# Swap by swap: a minibinder for a protein adenylyltransferase

The target is a protein adenylyltransferase: MGFRKYKYNQIHRTSAMNLEELLRSRRAEILAIAEKYGVRNVRIFGSVARGEADDESDVDLLVEPMPGFTLLKSSAMSRELERLLGRRVDVVSERGLRERIRDRVLKEAVPL

The starting minibinder is: DDDELEAMKELRELIKEARRNKKYSDIDKYKPILYRLYDYLSGKYGNPDDDGEDDYRELKREFKKLLFAYLDLIDDIEEDQ

Computed backbone of the complex, before any changes:
């Protein structure tokens, strides 16, 4: 809550705080699912990371895949996370980031 | 565009029908189609992280729904065995 408190005050969005609260409250469960699907270094990026999330926002997760991570495993992880969180979740592998957006996404990404 | 979106919706309905009828004989056909769709969409529209392209967001969402339907079918098959 410390330095992140001023970030929330700058945005003035109740919906952004609720989604961040949900992610914090479910952190252990999210990480357990990530381990099951063979990814590590789970980070948040996109509108949630920027403090711009609203009721319509997806949860964008950036992950570091272990060998054997596939499209179907990524989709299965997303599906399980959506069941847990009640929100749309996109799981993006660091390896799959386009060159154009890679630096921006890596810079804005924050640890779960 | 609209043709790609409709094709994905039709395939999703085909998978839903297969689930309803417990018709699993075509399961091996779906995975290669899904990977070809993924490659096509990635090549044509690039990475799914581009904000502000409404048509691409809709295609991305429909493709995710299609992948989920396939995974649901796989789960059903495992449950029946």
């Amino acid at each position: 809550m410390g330095f992140r408190k001023y970030k929330y005050n700058q945005i003035h969005r109740t919906s952004a705080m609720n989604l961040e609260e949900l992610l914090r409250s479910r952190r252990a469960e999210i990480l357990a699912i990530a381990e099951k699907y063979g990814v590590r270094n789970v980070r948040i990026f996109g509108s949630v990371a920027r403090g711009e999330a609203d009721d319509e926002s997806d949860v964008d997760l950036l992950v570091e895949p272990m060998p054997g991570f596939t499209l179907l495993k990524s989709s299965a992880m997303s599906r399980e996370l959506e069941r847990l969180l009640g929100r749309r979740v996109d799981v993006v592998s660091e390896r799959g980031l386009r060159e154009r957006i890679r630096d921006r996404v890596l810079k804005e990404a924050v640890p779960l | 565009d609209d043709d790609e979106l409709e094709a994905m919706k039709e395939l999703r309905e085909l998978i839903k029908e297969a689930r309803r009828n417990k018709k699993y004989s075509d399961i091996d056909k779906y995975k290669p189609i899904l990977y070809r769709l993924y490659d096509y969409l990635s090549g044509k529209y690039g990475n799914p992280d581009d904000d502000g392209e409404d048509d691409y967001r809709e295609l991305k969402r429909e493709f995710k729904k299609l992948l989920f339907a396939y995974l649901d079918l796989i789960d059903d098959i495992e449950e029946d065995q």

Nothing here is measured in a laboratory: every structure and every effect on binding is a model's prediction.

## 1. What do G46Q and I74E do to the starting binder?

Together they are predicted to strengthen binding. Loop residue G46 only grazes target R98, while Q46 brushes target E99 too. Position 74, in helix 3, has no lasting contact either way. Elsewhere, binder E53 gains a salt bridge to target R98, and binder Y56 settles against the same arginine. These contacts may explain the gain, though neither swap can be credited alone. This variant becomes the parent.

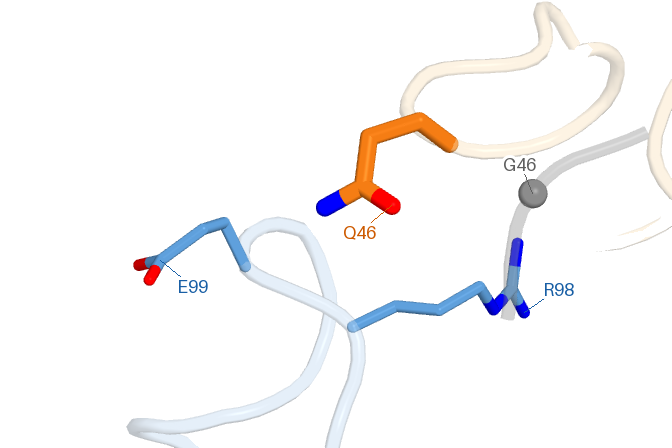
G46Q beside target R98 and E99, with the old side chain gray, the new one orange and target residues blue. In every panel, a dashed line is a polar contact in that particular model; the text follows the consensus of the predictions, so the two can differ.

## 2. How does the parent respond to K31W and Q46H?

Predicted binding is far weaker. In the parent, K31 of helix 2 rests against target L72, and Q46 skims target R98 and E99. The variant cannot be placed reliably, so crowding by the bulky tryptophan is only a guess.

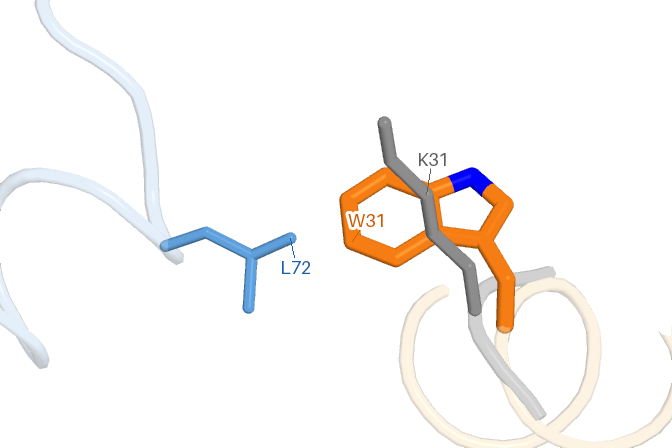
K31W near target L72, with the variant overlaid on the parent's pose.

## 3. What follows from K64E with L71Q?

The modelled interface deteriorates sharply, leaving no trustworthy pose. In helix 3, K64 forms salt bridges with target E82 and D90 and hydrogen-bonds to the backbone of target V89. Binder L71 lies against target S75, A76 and R79. Glutamate probably repels the two acids, and glutamine may pack less well than leucine.

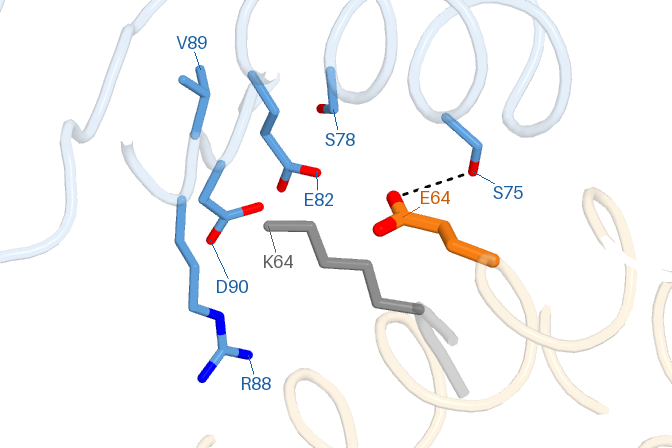
K64E among target S75, S78, E82, R88, V89 and D90.

## 4. Where do E53K and D75Q lead?

The pair is predicted to diminish binding. Both helix 3 acids pair with arginines: E53 with target R98 and R100, and D75 with target R79. Neither replacement holds a contact, which suggests the negative charges matter. The binder also shifts, losing the contacts of its Y56, F68 and D72 with target R98, S78 and R83, respectively.

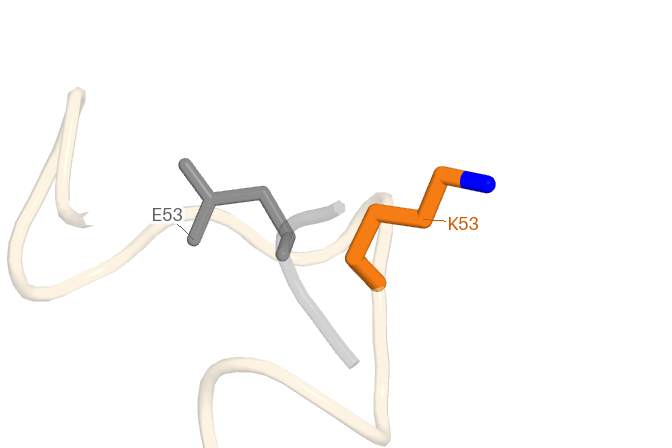
E53K, with the parent overlaid on the new pose and no target residue near enough to draw.

## 5. What comes of F63W and F68Q?

They are predicted to be strongly deleterious. In helix 3, F63 meets target L71, while F68 spreads over target S78, R79 and E82. No dependable pose emerges afterward. Enlarging one ring or removing the other could spoil the fit.

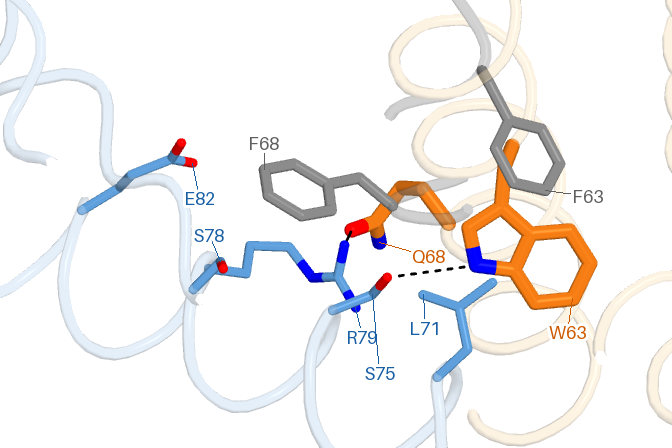
F68Q and F63W with target L71, S75, S78, R79 and E82.

## 6. How do Y38L and D75M fare?

Binding is predicted to weaken greatly, and the binder's placement becomes uncertain. Helix 2 loses the ring that touches target L71, and helix 3 loses a charge paired with target R79. Leucine may lack the ring's reach, and methionine cannot form a salt bridge.

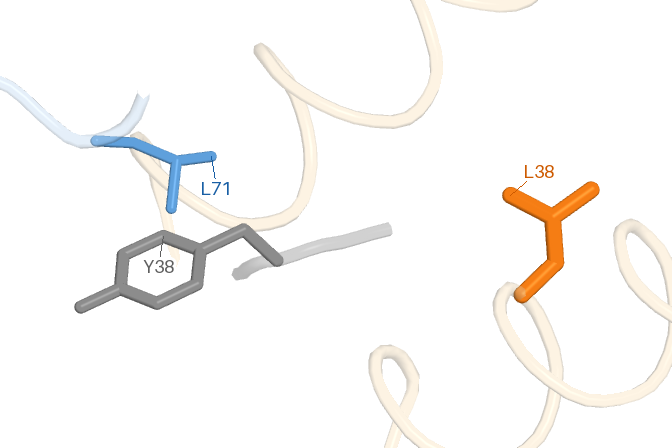
Y38L near target L71, with the variant set onto the parent's pose.

## 7. What happens with D54K and F68Y?

This combination is predicted to boost binding. Y68 keeps the ring's packing against target S78, R79 and E82, and adds hydrogen bonds to target E82 and the backbone of target R79. Tyrosine plausibly suits this polar patch by offering both a flat face and a hydroxyl.

Position 54, also in helix 3, holds no steady contact before or after, though its charge reversal may contribute. In the binder's loop, Q46 now leans on target R98 and shares a backbone hydrogen bond with target E99, which binder N47 also touches. Both swaps are carried forward into the new parent.

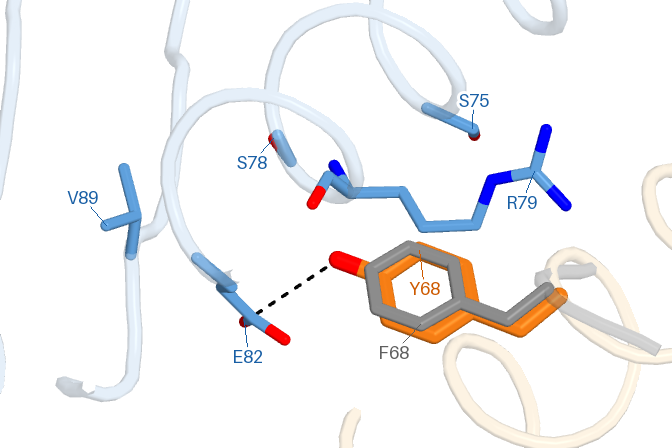
F68Y with target S75, S78, R79, E82 and V89.

## 8. What is the effect of Y56W and Y70V?

The modelled interface deteriorates badly. In helix 3, W56 loses the tyrosine's contact with target R98, whereas V70 still reaches target L72. That leucine gains binder L71 as a partner but loses binder Y35. Backbone hydrogen bonds from binder Y45 and Q46 to target R98 and E99 also vanish, so the damage may spread beyond the swapped sites.

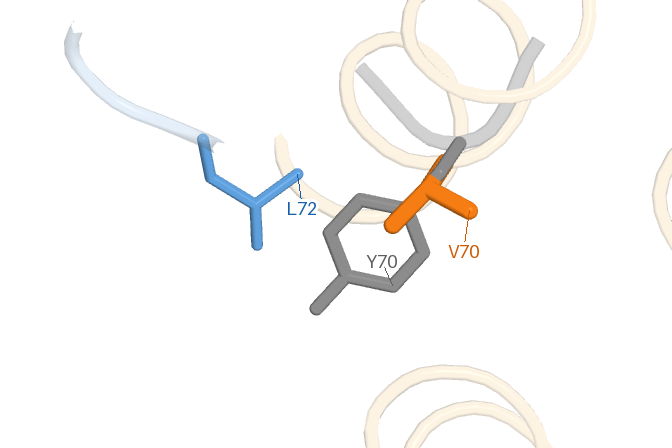
Y70V beside target L72.

## 9. What about L67N with L71E?

These swaps are predicted to weaken binding severely. Binder L67 sits against target L71 and S75, and binder L71 against target S75, A76 and R79. The variant has no convincing pose, perhaps because polar side chains break up the hydrophobic face of helix 3.

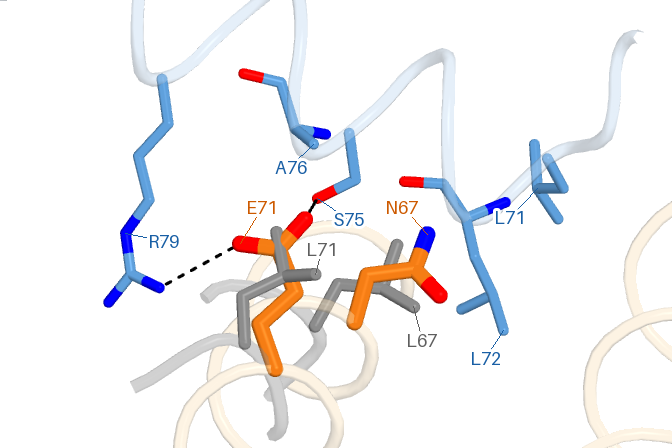
Binder swaps L71E and L67N with target L71, L72, S75, A76 and R79.

## 10. How do R36A and Y38H compare with the parent?

Predicted binding is weaker. In helix 2, neither R36 nor A36 steadily engages the target, and H38 touches target L71 as tyrosine does. The contacts do not explain the decline.

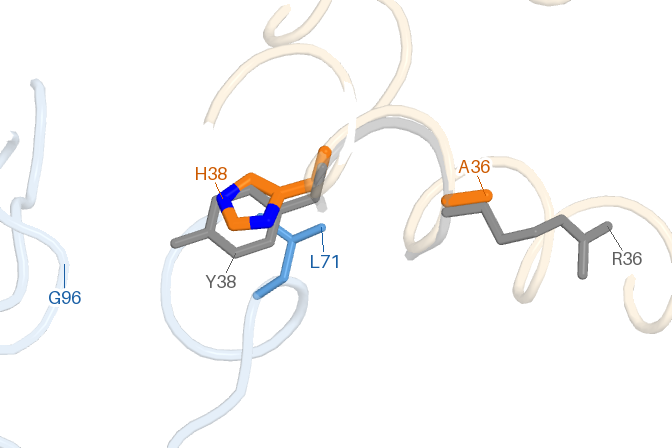
Y38H and R36A with target L71 and G96.

## 11. What do Y38F and Y68E bring?

They are predicted to diminish binding greatly, and no reliable pose remains. Y38, which contacts target L71, loses only its hydroxyl. Y68E replaces a packed ring with an acid beside target E82. Repulsion there seems the likelier cause, although the two effects are not separated.

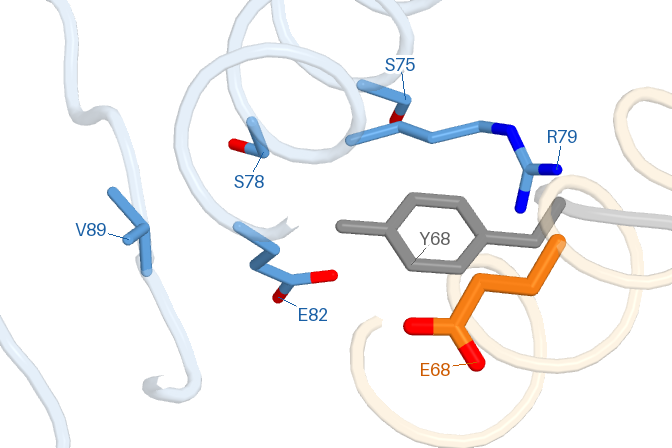
Y68E with target S75, S78, R79, E82 and V89.

## 12. How do D50L and Y68I play out?

Predicted binding is much weaker. At the start of helix 3, L50 gives up the aspartate's salt bridge to target R100. I68 touches only target R79 and lacks the tyrosine's hydrogen bonds. Binder Y45 and Q46 lose backbone bonds to target R98 and E99, and binder R61 nears the like-charged target R88. A new hydrogen bond from binder K64 to target S78 apparently cannot compensate.

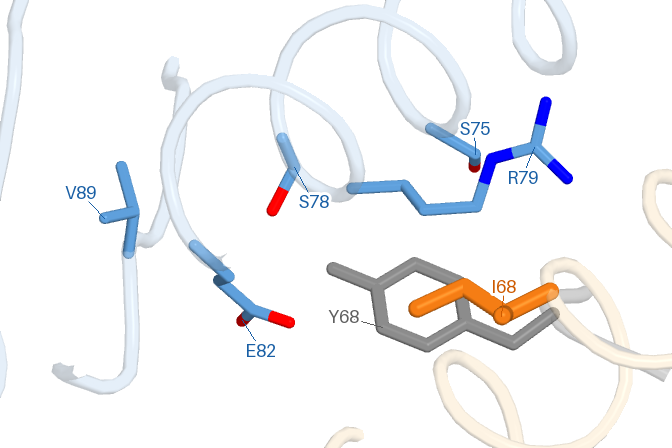
Y68I among target S75, S78, R79, E82 and V89.

## 13. What if the swaps are Y68D and D72Q?

The variant is predicted to be highly deleterious, with no credible placement. It removes the ring covering target S78, R79 and E82, along with an acid that pairs with target R79. The short aspartate probably covers little of that surface and may repel target E82.

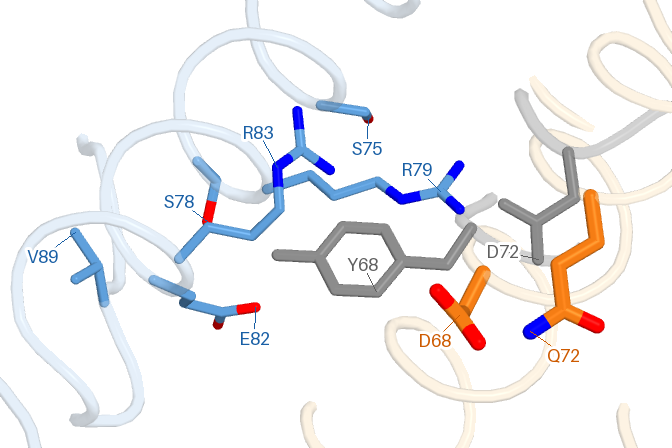
Y68D and D72Q with target S75, S78, R79, E82, R83 and V89.

## 14. What results from E4L and P48A?

The modelled interface deteriorates. Position 4, in helix 1, has no stable contact in either form. In the loop, A48 keeps the backbone hydrogen bond to target R100 but loses proline's packing against it. Binder Q46 also loses contacts with target R98 and E99, suggesting that the rigid proline helps shape this loop.

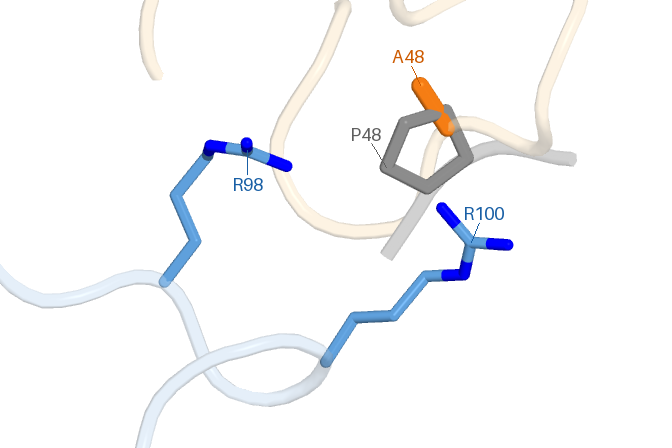
P48A beside target R98 and R100.

## 15. Where do Y56A and D75Q leave the design?

They are predicted to weaken binding markedly. A56 loses the ring's contact with target R98, and Q75 loses the salt bridge to target R79. The binder shifts, its Y45 and Q46 shed hydrogen bonds, and its R61 approaches target R88. The backbone of binder Y68 gains a bond to target R79, seemingly too little to offset all this.

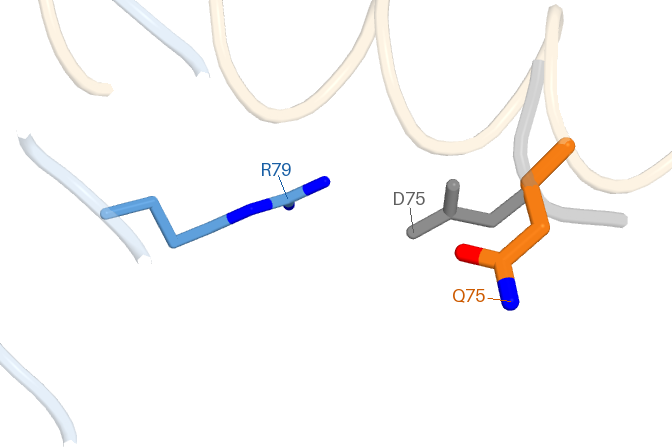
D75Q beside target R79.

## 16. How does the binder take N47E and D72I?

Predicted binding is far weaker, and the pose is unresolved. In the parent, loop residue N47 rests on target E99, and D72 pairs with target R79. The swaps may set acid against acid at one site while removing an attraction at the other.

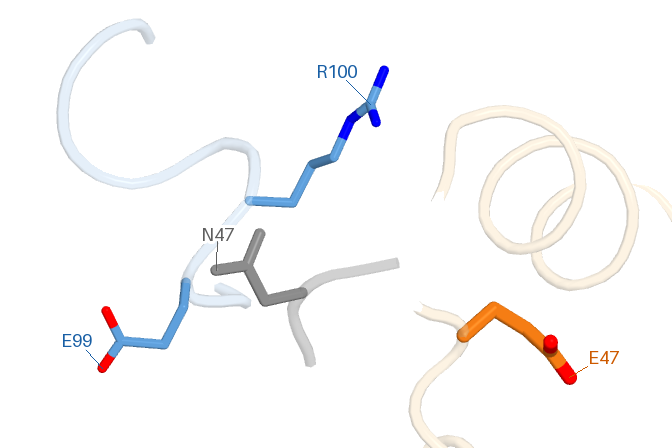
N47E near target E99 and R100, with the variant superimposed on the parent's pose.

## 17. What changes with E53F and L67M?

The modelled interface deteriorates substantially. M67 preserves the leucine's contacts with target L71 and S75, but F53 forfeits the salt bridges to target R98 and R100. Binder Y45 and Q46 lose hydrogen bonds, and binder R61 moves near target R88. The missing acid is the more visible suspect, though methionine is not cleared.

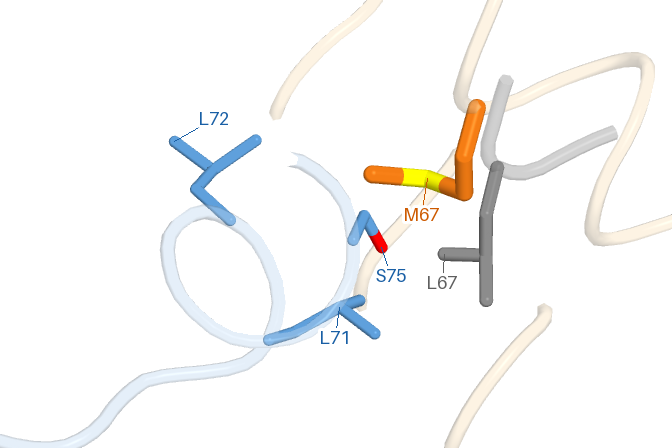
L67M with target L71, L72 and S75.

## 18. What do K31Q and Y68R do?

They are predicted to diminish binding steeply. The swaps alter the side chain resting on target L72 and remove the ring lying over target S78, R79 and E82. Arginine might be repelled by target R79, but without a dependable pose that is conjecture.

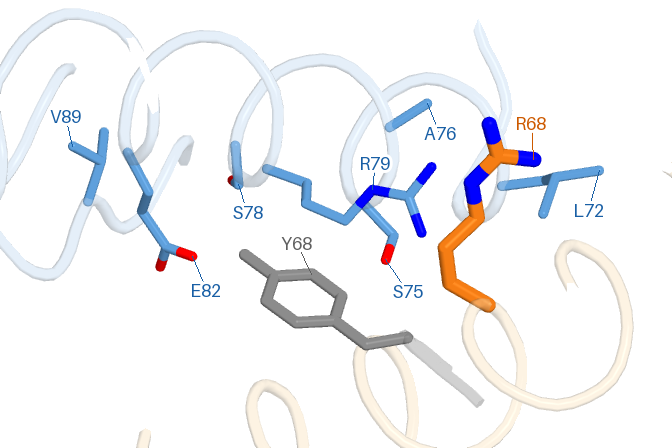
Y68R with target L72, S75, A76, S78, R79, E82 and V89.

## What does this target want from a binder?

The best design is variant 7, carrying G46Q, D54K, F68Y and I74E. Its interface is modelled with confidence, and its predicted binding is far stronger than that of the start.

Its sequence is: DDDELEAMKELRELIKEARRNKKYSDIDKYKPILYRLYDYLSGKYQNPDDDGEKDYRELKREFKKLLYAYLDLEDDIEEDQ

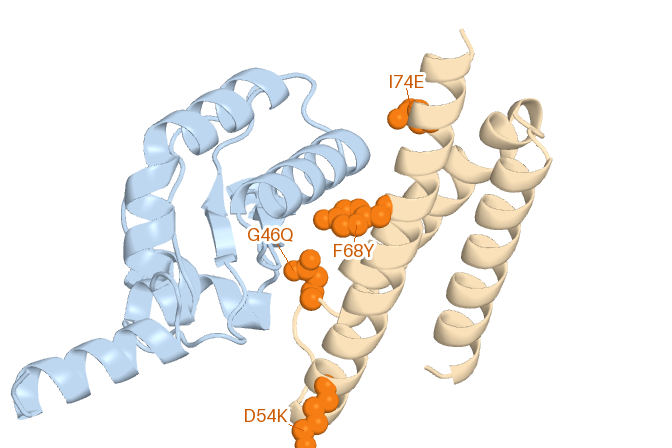
The final complex, with the target pale blue, the binder pale orange and side chains that differ from the start as orange spheres.

Since the swaps come in pairs, lessons about single positions are inferences. The predictions favor hydrophobic cover for target L71 and L72, supplied by binder Y35, Y38, F63, L67, Y70 and the long side chain of K31. Next to these, they favor leucine at binder position 71 and tyrosine at 68, which both packs and hydrogen-bonds to the target helix.

They also favor complementary charges: binder K64 for target E82 and D90, binder D72 and D75 for target R79, and binder D50 and E53 for the arginines at target positions 98 and 100. That last stretch is further held by binder Y56 and P48, and by backbone hydrogen bonds from binder Y45, Q46, P48 and D49.

The predictions argue against neutralizing or reversing those charges, making the contacting leucines polar, resizing the interface rings, replacing the loop proline, or putting a nonaromatic residue at binder position 68.